The target is a DUF1652 domain-containing protein from Pseudomonas.

Target sequence: MISDLEIKHVLETAFLPDRCACSLDPYGSITVQIYDQRSGKLLLTVAGISRVEVASSRSIANLVGQIREEIRLREIVDVRNSGARQK

Starting nanobody, numbered sequentially along the chain: QVQLVESGGGLVQAGGSLRLSCAASGRNAYAAGMGWFRQAPGKEREIVGAIVSIGDKRYYADSVRGRVTISRDYAQNTVYLQMNSLKPEDTAVYYCAAMLEVLLSSYYSESDFDYWGQGTQVTVSS

Predicted structure:
């Protein structure tokens, strides 16, 4: 019986030192936004998270790992497609 | 701005197979999700399928379920649509589409995608 407050706390601490802002709609989905701790830049927004995906410690850990991988992949593509290699 | 380029279309006999590719490029070209749509002459564009990286979610329209597979190469920012057991009714222009922000959902529509390719023709002869 994980409360909304507990879900928010666990998600918001899972990405430290990067900041996570977690929004829960009581009857809707969950949205998380991950900000880089150094720059404060928004790294990723994940919308549409269902309560099933955060129902247990295992499901939360899986979700966190998937989000971290998504951020890593996004950084790799950004470097490849940035103007850095044009110089 | 993301640019999407489809390839791999062509003429194929009924019962055959075809693999479509879509390469994404440009500044901030990473796409959190990719989809395939198709439009037959005189019909509205319809979803074929979609893939979203988080949750390893794949969606397929009922009309193609069991006959198509969507896969993605994240390192090359490319999505593939493998189509098997092709039928004449699969004849259409196939469009690649991309969503930039992650949306986890049990279904997807055109409005969930931000960028679109120009399309590639697939023709299935009987």
């Amino acid at each position: 019986m994980i409360s909304d407050l507990e879900i928010k706390h666990v998600l918001e601490t899972a990405f430290l030192p990067d900041r996570c802002a977690c929004s829960l709609d009581p009857y809707g989905s969950i949205t998380v936004q991950i900000y880089d701790q150094r720059s404060g830049k928004l790294l990723l927004t994940v919308a549409g998270i269902s309560r099933v995906e955060v129902a247990s410690s295992r499901s939360i850990a899986n979700l966190v790992g998937q989000i971290r991988e998504e951020i890593r992949l996004r950084e790799i593509v950004d470097v490849r497609n940035s103007g850095a290699r044009q110089k | 701005q993301v640019q999407l380029v489809e390839s791999g279309g062509g003429l194929v006999q009924a019962g055959g197979s075809l693999r479509l590719s879509c390469a994404a490029s440009g500044r901030n070209a990473y796409a959190a999700g990719m989809g395939w749509f198709r439009q037959a002459p005189g019909k509205e564009r319809e979803i074929v399928g979609a893939i979203v990286s988080i949750g390893d979610k794949r969606y397929y329209a009922d009309s193609v379920r069991g006959r198509v597979t969507i896969s993605r190469d994240y390192a090359q920012n490319t999505v593939y649509l493998q189509m098997n057991s092709l039928k004449p009714e699969d004849t259409a222009v196939y469009y690649c589409a991309a969503m930039l922000e992650v949306l986890l959902s049990s279904y997807y529509s055109e409005s969930d995608f931000d960028y679109w390719g120009q399309g590639t023709q697939v023709t299935v002869s009987s």

All structures and binding outcomes described here are computed predictions, not measurements.

## Alanine 32 to valine

The binder's Ala32, in CDR1, only grazes the target's Glu70 and Arg74. Is changing alanine 32 to valine likely to harm binding?

Result: No, it is predicted to be neutral, and the starting design remains the running best. Valine brushes the same residues and target Leu44. Elsewhere, binder Ile54 meets target Gln66 and binder Glu101 meets target Thr45, to no evident benefit.

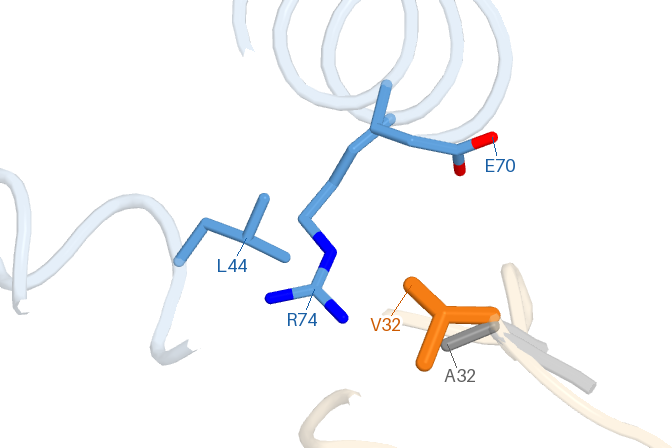
Alanine 32 to valine, with the old side chain gray, the new one orange, and target Leu44, Glu70 and Arg74 blue. Dashes in these pictures mark polar contacts in a single prediction; the discussion ignores those that don't recur across predictions.

## Leucine 100 to aspartate

In CDR3, the binder's Leu100 makes a backbone hydrogen bond to target Arg74. Is the leucine 100 to aspartate mutant at least as good as the running best?

Result: Yes, it matches it in the prediction, but is not kept. The hydrogen bond goes, and aspartate makes only glancing contact with Arg74 despite their opposite charges. That bond seems dispensable.

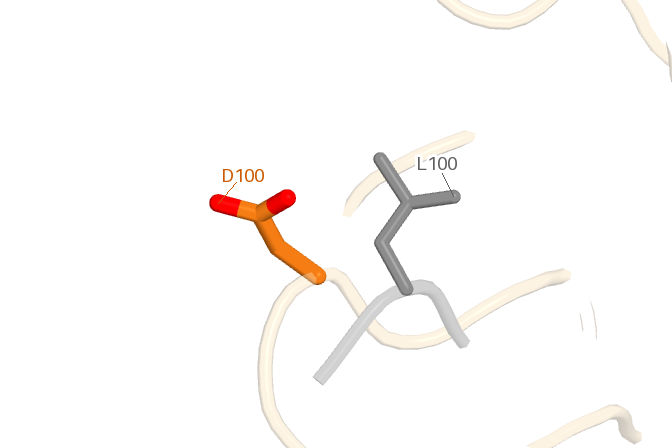
Leucine 100 to aspartate, with no target residue near enough to be drawn.

## Isoleucine 54 to serine

The binder's Ile54, in CDR2, rests against Val46 on a target strand and Ile67 and Glu70 on a target helix. Can isoleucine 54 to serine be regarded as beneficial?

Result: No, it is predicted to be highly detrimental, and isoleucine stays. The mutant cannot be placed reliably on the target. Small, polar serine probably leaves the hydrophobic patch between strand and helix uncovered.

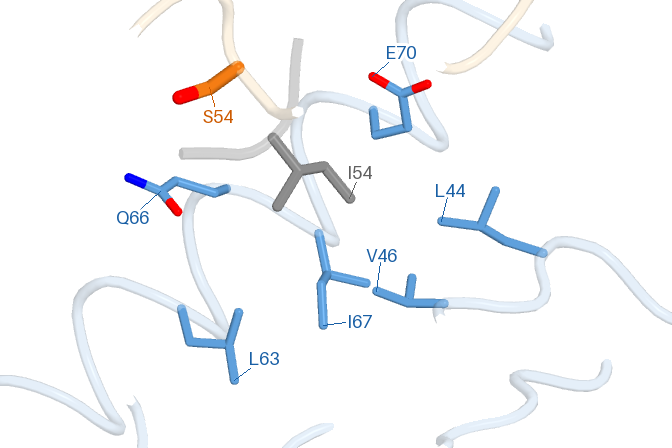
Isoleucine 54 to serine, laid onto the earlier design's pose, with target Leu44, Val46, Leu63, Gln66, Ile67 and Glu70.

## Leucine 104 to valine

The binder's Leu104, in CDR3, lies against target Val46, Gly48 and Ile49, and its backbone hydrogen-bonds to that of target Ala47. How does leucine 104 to valine alter the interaction?

Result: The predicted interaction is diminished, so leucine is retained. No dependable binding arrangement emerges. Valine is also hydrophobic, but it is shorter and branches nearer the backbone, so it may not reach the same surface.

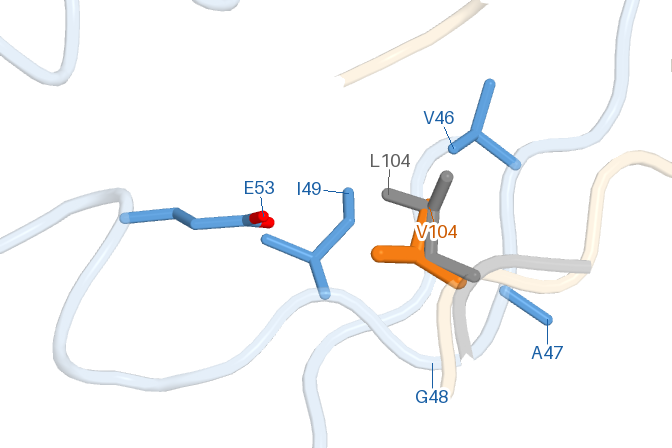
Leucine 104 to valine, with target Val46, Ala47, Gly48, Ile49 and Glu53.

## Serine 53 to lysine

In CDR2, the binder's Ser53 forms a hydrogen bond with target Glu70. Does serine 53 to lysine raise binding?

Result: It doesn't; predicted binding is flat, and serine stays. Lysine forms no salt bridge with Glu70 and instead leans on target Leu73. That contact may make up for the lost hydrogen bond.

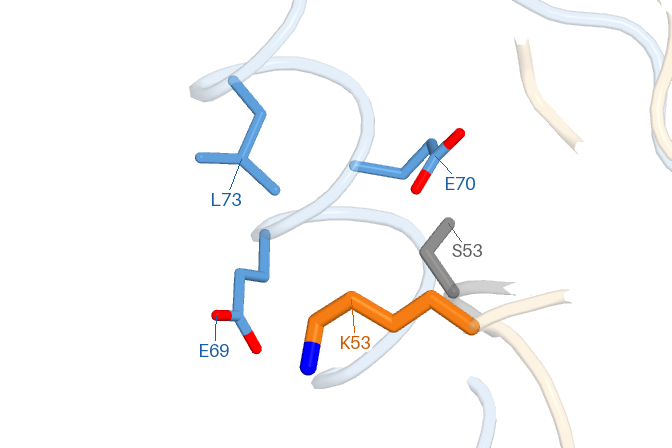
Serine 53 to lysine, with target Glu69, Glu70 and Leu73.

## Tyrosine 30 to isoleucine

The binder's Tyr30, in CDR1, hydrogen-bonds to target Glu70 and lies along the helix over Glu70, Leu73, Arg74 and Val77. Is tyrosine 30 to isoleucine likely to be harmful?

Result: No, it is computed to be neutral, and the running best is unchanged. Isoleucine keeps only the Arg74 contact. Backbone hydrogen bonds from binder Gly55 and Leu100 also go, while binder Glu101 meets target Thr45. Tyrosine apparently contributes less than its broad footprint suggests.

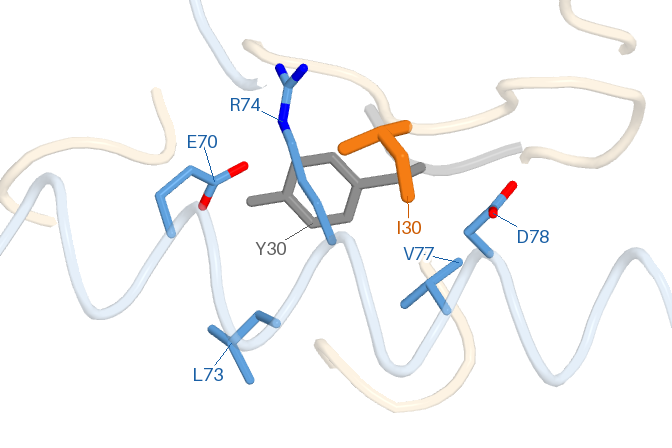
Tyrosine 30 to isoleucine, with target Glu70, Leu73, Arg74, Val77 and Asp78.

## Lysine 57 to arginine

The binder's Lys57, in CDR2, only just reaches target Glu53. If the bar is matching the running best, does lysine 57 to arginine clear it?

Result: Yes, and it surpasses it in predicted binding, becoming the new running best. Arg57 forms a salt bridge with Glu53 and a hydrogen bond to target Gln66. Binder Ile54 trades target Ile67 for Gln66, and binder Gly55 and Leu100 lose their backbone hydrogen bonds. Since the charge is unchanged, the gain plausibly comes from arginine's longer reach and broad guanidinium group, which can engage two partners at once.

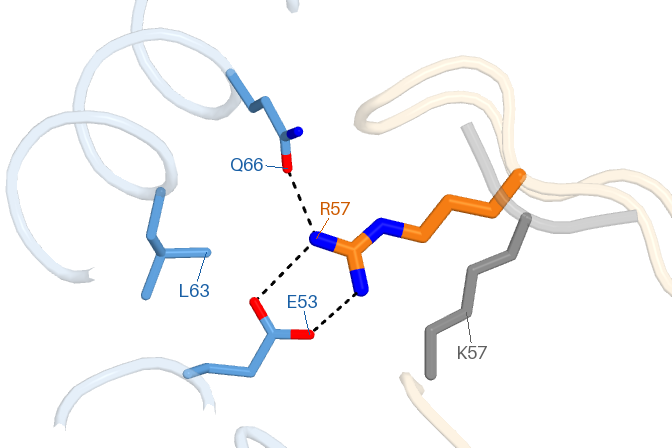
Lysine 57 to arginine, with target Glu53, Leu63 and Gln66.

## Leucine 104 to aspartate

With Arg57 in place, the binder's Leu104 touches target Val46 and Ile49 and keeps its backbone bond to Ala47. Can leucine 104 to aspartate be counted as helpful for engaging the target?

Result: No, it is modelled as severely detrimental and is dropped. The binder's position becomes uncertain. A charged carboxylate is costly to bury against nonpolar residues, and aspartate, like valine, may also be too short.

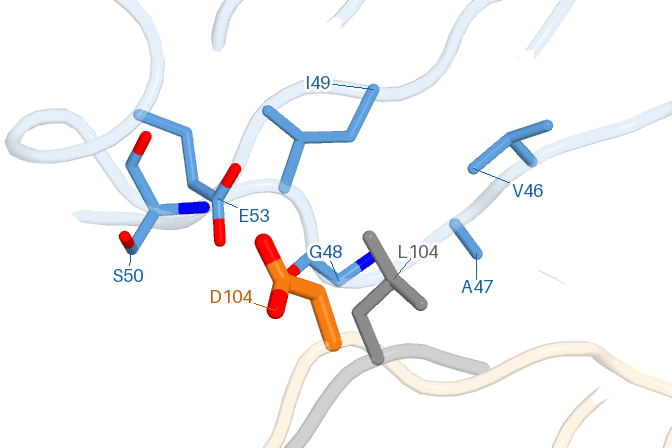
Leucine 104 to aspartate, laid onto the earlier design's pose, with target Val46, Ala47, Gly48, Ile49, Ser50 and Glu53.

## Glycine 55 to serine

The binder's Gly55, in CDR2, now has only faint contact with target Gln66. What does glycine 55 to serine do to the interaction?

Result: The computed interaction is weakened, and glycine stays. Serine likewise just skims Gln66, while binder Arg57 loses its hydrogen bond to that residue. New contacts from binder Glu101 and Val102 to target Thr45 do not compensate. Adding a side chain may disturb the loop shape that positions Arg57.

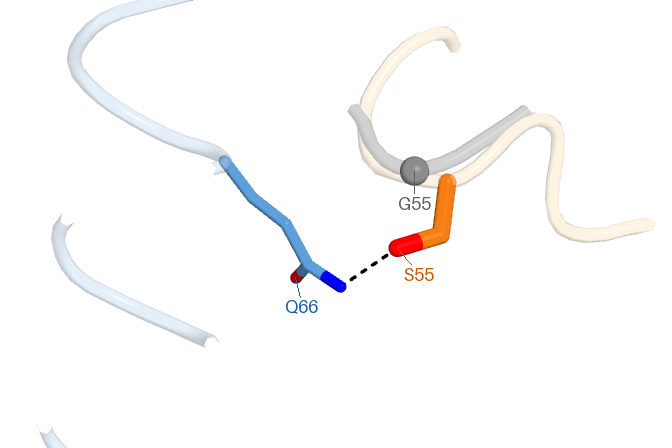
Glycine 55 to serine, with target Gln66.

## Valine 102 to arginine

In CDR3, the binder's Val102 sits against target Val46 and pairs backbone to backbone with target Ala47. Does valine 102 to arginine increase binding?

Result: It doesn't; it lowers predicted binding, so valine is retained. Arginine keeps both contacts, adds target Leu44 and forms a salt bridge with target Glu70. These contacts do not explain the decline, though confining a large, charged side chain here may cost more than the salt bridge returns.

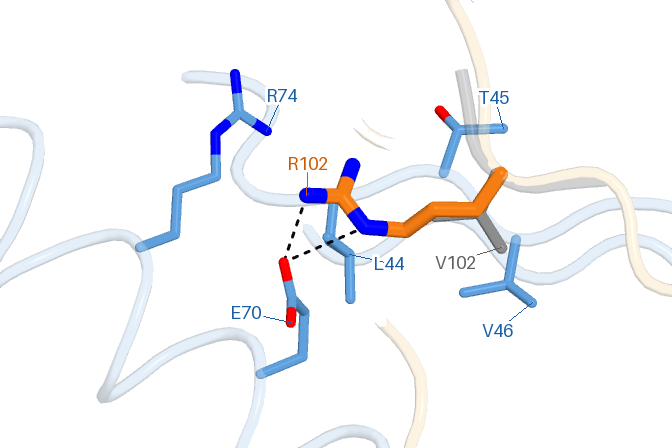
Valine 102 to arginine, with target Leu44, Thr45, Val46, Glu70 and Arg74.

## Isoleucine 54 to tyrosine

In the running best, the binder's Ile54 contacts target Val46, Gln66 and Glu70. Is isoleucine 54 to tyrosine likely to hurt binding?

Result: No, it is expected to be neutral, and it is not adopted. Tyrosine touches target Val46, Leu63 and Gln66. Binder Glu101 gains a salt bridge with target Arg74, and both it and binder Val102 hydrogen-bond to the backbone of target Thr45. However, binder Arg57 loses its bond to Gln66 and binder Leu104 leaves Val46, so gains and losses may cancel.

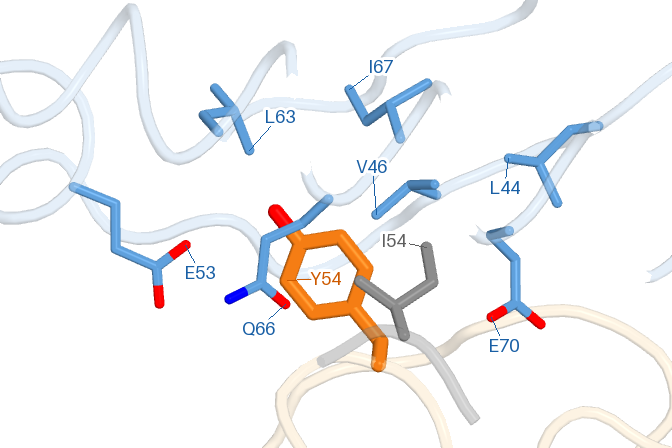
Isoleucine 54 to tyrosine, with target Leu44, Val46, Glu53, Leu63, Gln66, Ile67 and Glu70.

## Alanine 32 to valine, with Arg57

In the design carrying Arg57, the binder's Ala32 is in marginal contact with target Arg74 alone. Does alanine 32 to valine at least equal this running best?

Result: Yes, it matches it in predicted binding, and alanine stays. Valine grazes target Glu70 and Arg74, and binder Ile54 regains target Ile67. In both backgrounds, position 32 seems too peripheral for this small addition to matter.

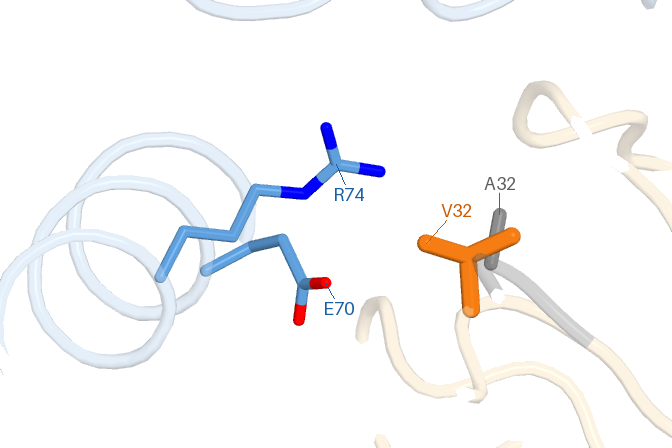
Alanine 32 to valine, with target Glu70 and Arg74.

## Tyrosine 30 to aspartate

The binder's Tyr30 still hydrogen-bonds to target Glu70 and covers Glu70, Arg74 and Val77. Can tyrosine 30 to aspartate be regarded as beneficial?

Result: No, it is predicted to be inconsequential and is not carried forward. Aspartate merely brushes Val77, while binder Ile54 regains target Ile67 and binder Val102 adds a backbone bond to target Thr45. With isoleucine and aspartate both tolerated, the aromatic ring appears unnecessary.

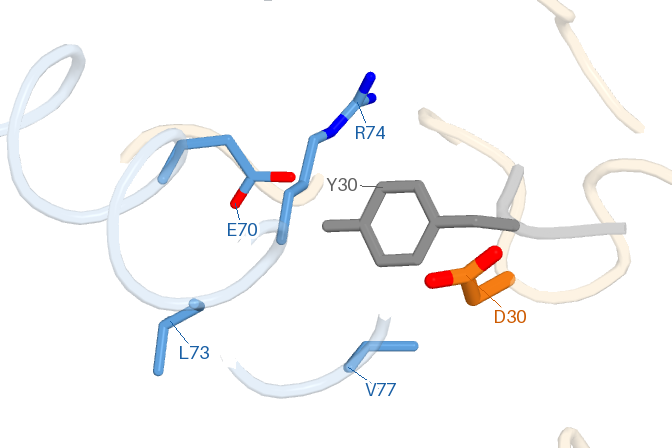
Tyrosine 30 to aspartate, with target Glu70, Leu73, Arg74 and Val77.

## Isoleucine 54 to leucine

The binder's Ile54 spans the target's strand and helix, touching Val46, Gln66 and Glu70. How does isoleucine 54 to leucine change the interaction?

Result: The predicted interaction is greatly enhanced, and this mutant becomes the running best. Leucine keeps Val46 and Gln66 and exchanges Glu70 for hydrophobic target Ile67. Other mutants regain Ile67 without improving, so that contact alone is not the explanation. Leucine branches farther from the backbone than isoleucine and may fit the patch more snugly, without tyrosine's bulk.

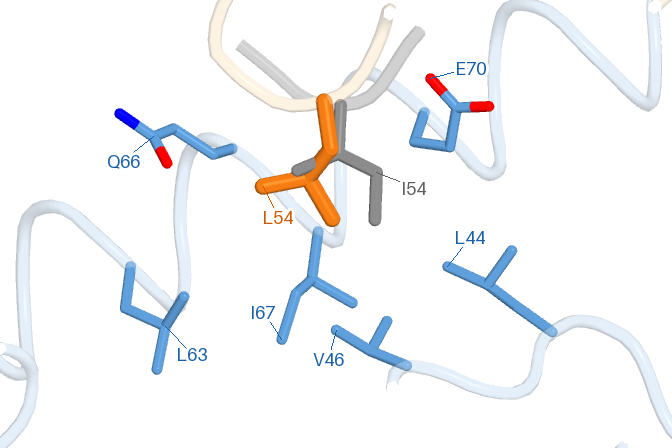
Isoleucine 54 to leucine, with target Leu44, Val46, Leu63, Gln66, Ile67 and Glu70.

## Arginine 57 to tyrosine

Alongside Leu54, the binder's Arg57 holds its salt bridge with target Glu53 and its hydrogen bond to target Gln66. Does arginine 57 to tyrosine raise binding?

Result: It doesn't; it lowers predicted binding sharply, and arginine stays. Tyrosine finds no lasting contact with the target. Its uncharged ring cannot form the salt bridge and is probably too rigid to follow arginine's path.

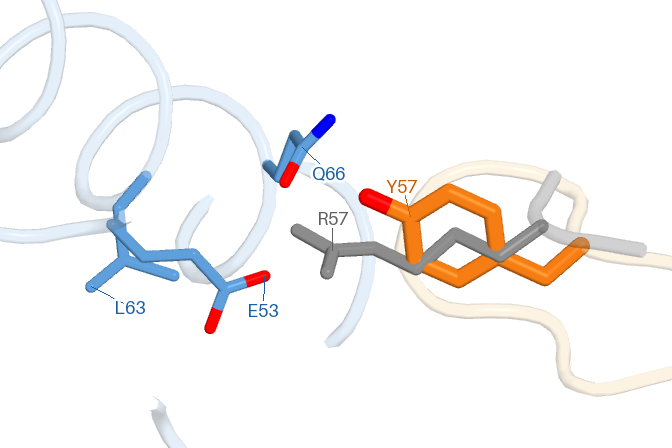
Arginine 57 to tyrosine, with target Glu53, Leu63 and Gln66.

## Serine 53 to lysine, with Leu54 and Arg57

The binder's Ser53, now next to Leu54, still hydrogen-bonds to target Glu70. Is the serine 53 to lysine mutant at least as good as this running best?

Result: No, it falls short in the prediction, and serine is retained. Lysine loses the hydrogen bond and hardly reaches Glu70, this time without resting on target Leu73. That missing compensation may explain why a previously neutral mutation now carries a cost.

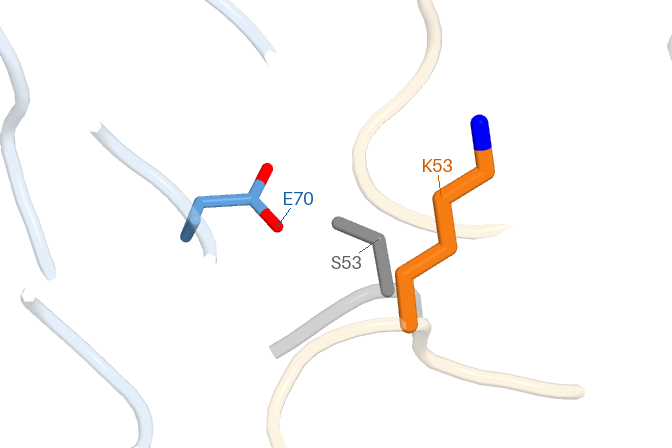
Serine 53 to lysine, with target Glu70.

## Arginine 57 to histidine

The binder's Arg57 links target Glu53 and Gln66. Can arginine 57 to histidine be considered beneficial for engaging the target?

Result: No, it is computed to be strongly detrimental, and the running best stands. Histidine makes no consistent target contact, and binder Leu104 slips off target Val46. Shorter than arginine and mostly uncharged at neutral pH, histidine probably lacks both the reach and the charge for this site.

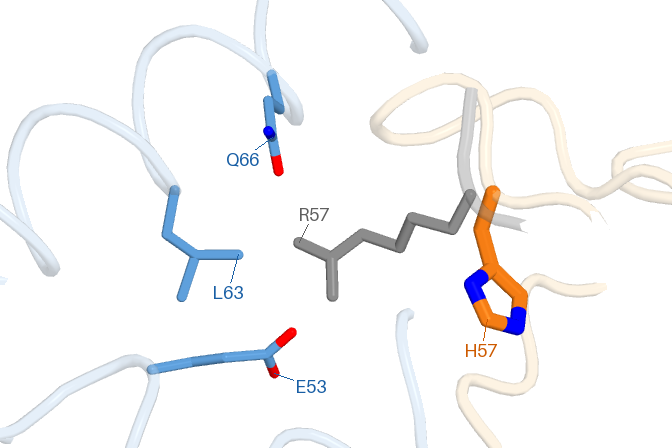
Arginine 57 to histidine, with target Glu53, Leu63 and Gln66.

## Which design is best overall?

The best design carries two CDR2 mutations, lysine 57 to arginine and isoleucine 54 to leucine. It is predicted to bind far better than the starting nanobody, with moderate confidence in the modelled interface.

Final sequence: QVQLVESGGGLVQAGGSLRLSCAASGRNAYAAGMGWFRQAPGKEREIVGAIVSLGDRRYYADSVRGRVTISRDYAQNTVYLQMNSLKPEDTAVYYCAAMLEVLLSSYYSESDFDYWGQGTQVTVSS

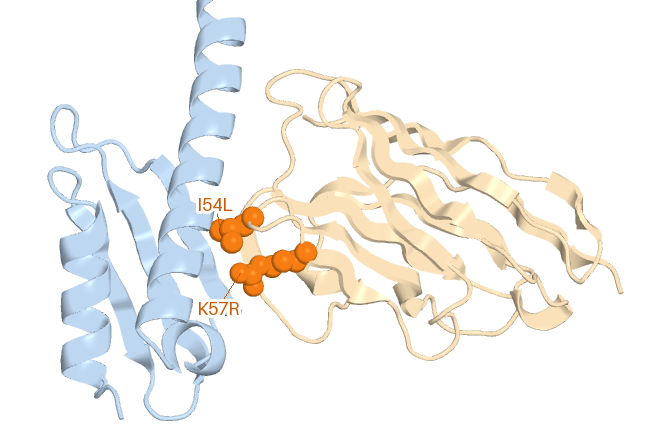
The whole final complex, with the target pale blue, the binder pale orange and the side chains that differ from the start as orange spheres.

## What does this target want from a binder?

In CDR2, the predictions favor leucine at position 54, against target Val46, Gln66 and Ile67, and arginine at 57, joining target Glu53 and Gln66. Isoleucine and tyrosine do less well at 54, as does lysine at 57. Nearby, they favor keeping binder Gly55, as well as Ser53 with its hydrogen bond to target Glu70.

In CDR3, they favor hydrophobic Val102 and Leu104, whose backbones pair with target Ala47 while their side chains together cover target Val46 and Ile49. Binder positions 30, 32 and 100 tolerate the mutations tried but gain nothing from them.

The changes predicted to cost most are serine at 54, aspartate at 104, and tyrosine or histidine at 57. Valine at 104, serine at 55, arginine at 102 and, in the final background, lysine at 53 are also disfavored. Side-chain shape and chemistry at the central positions appear to matter more than extra contacts.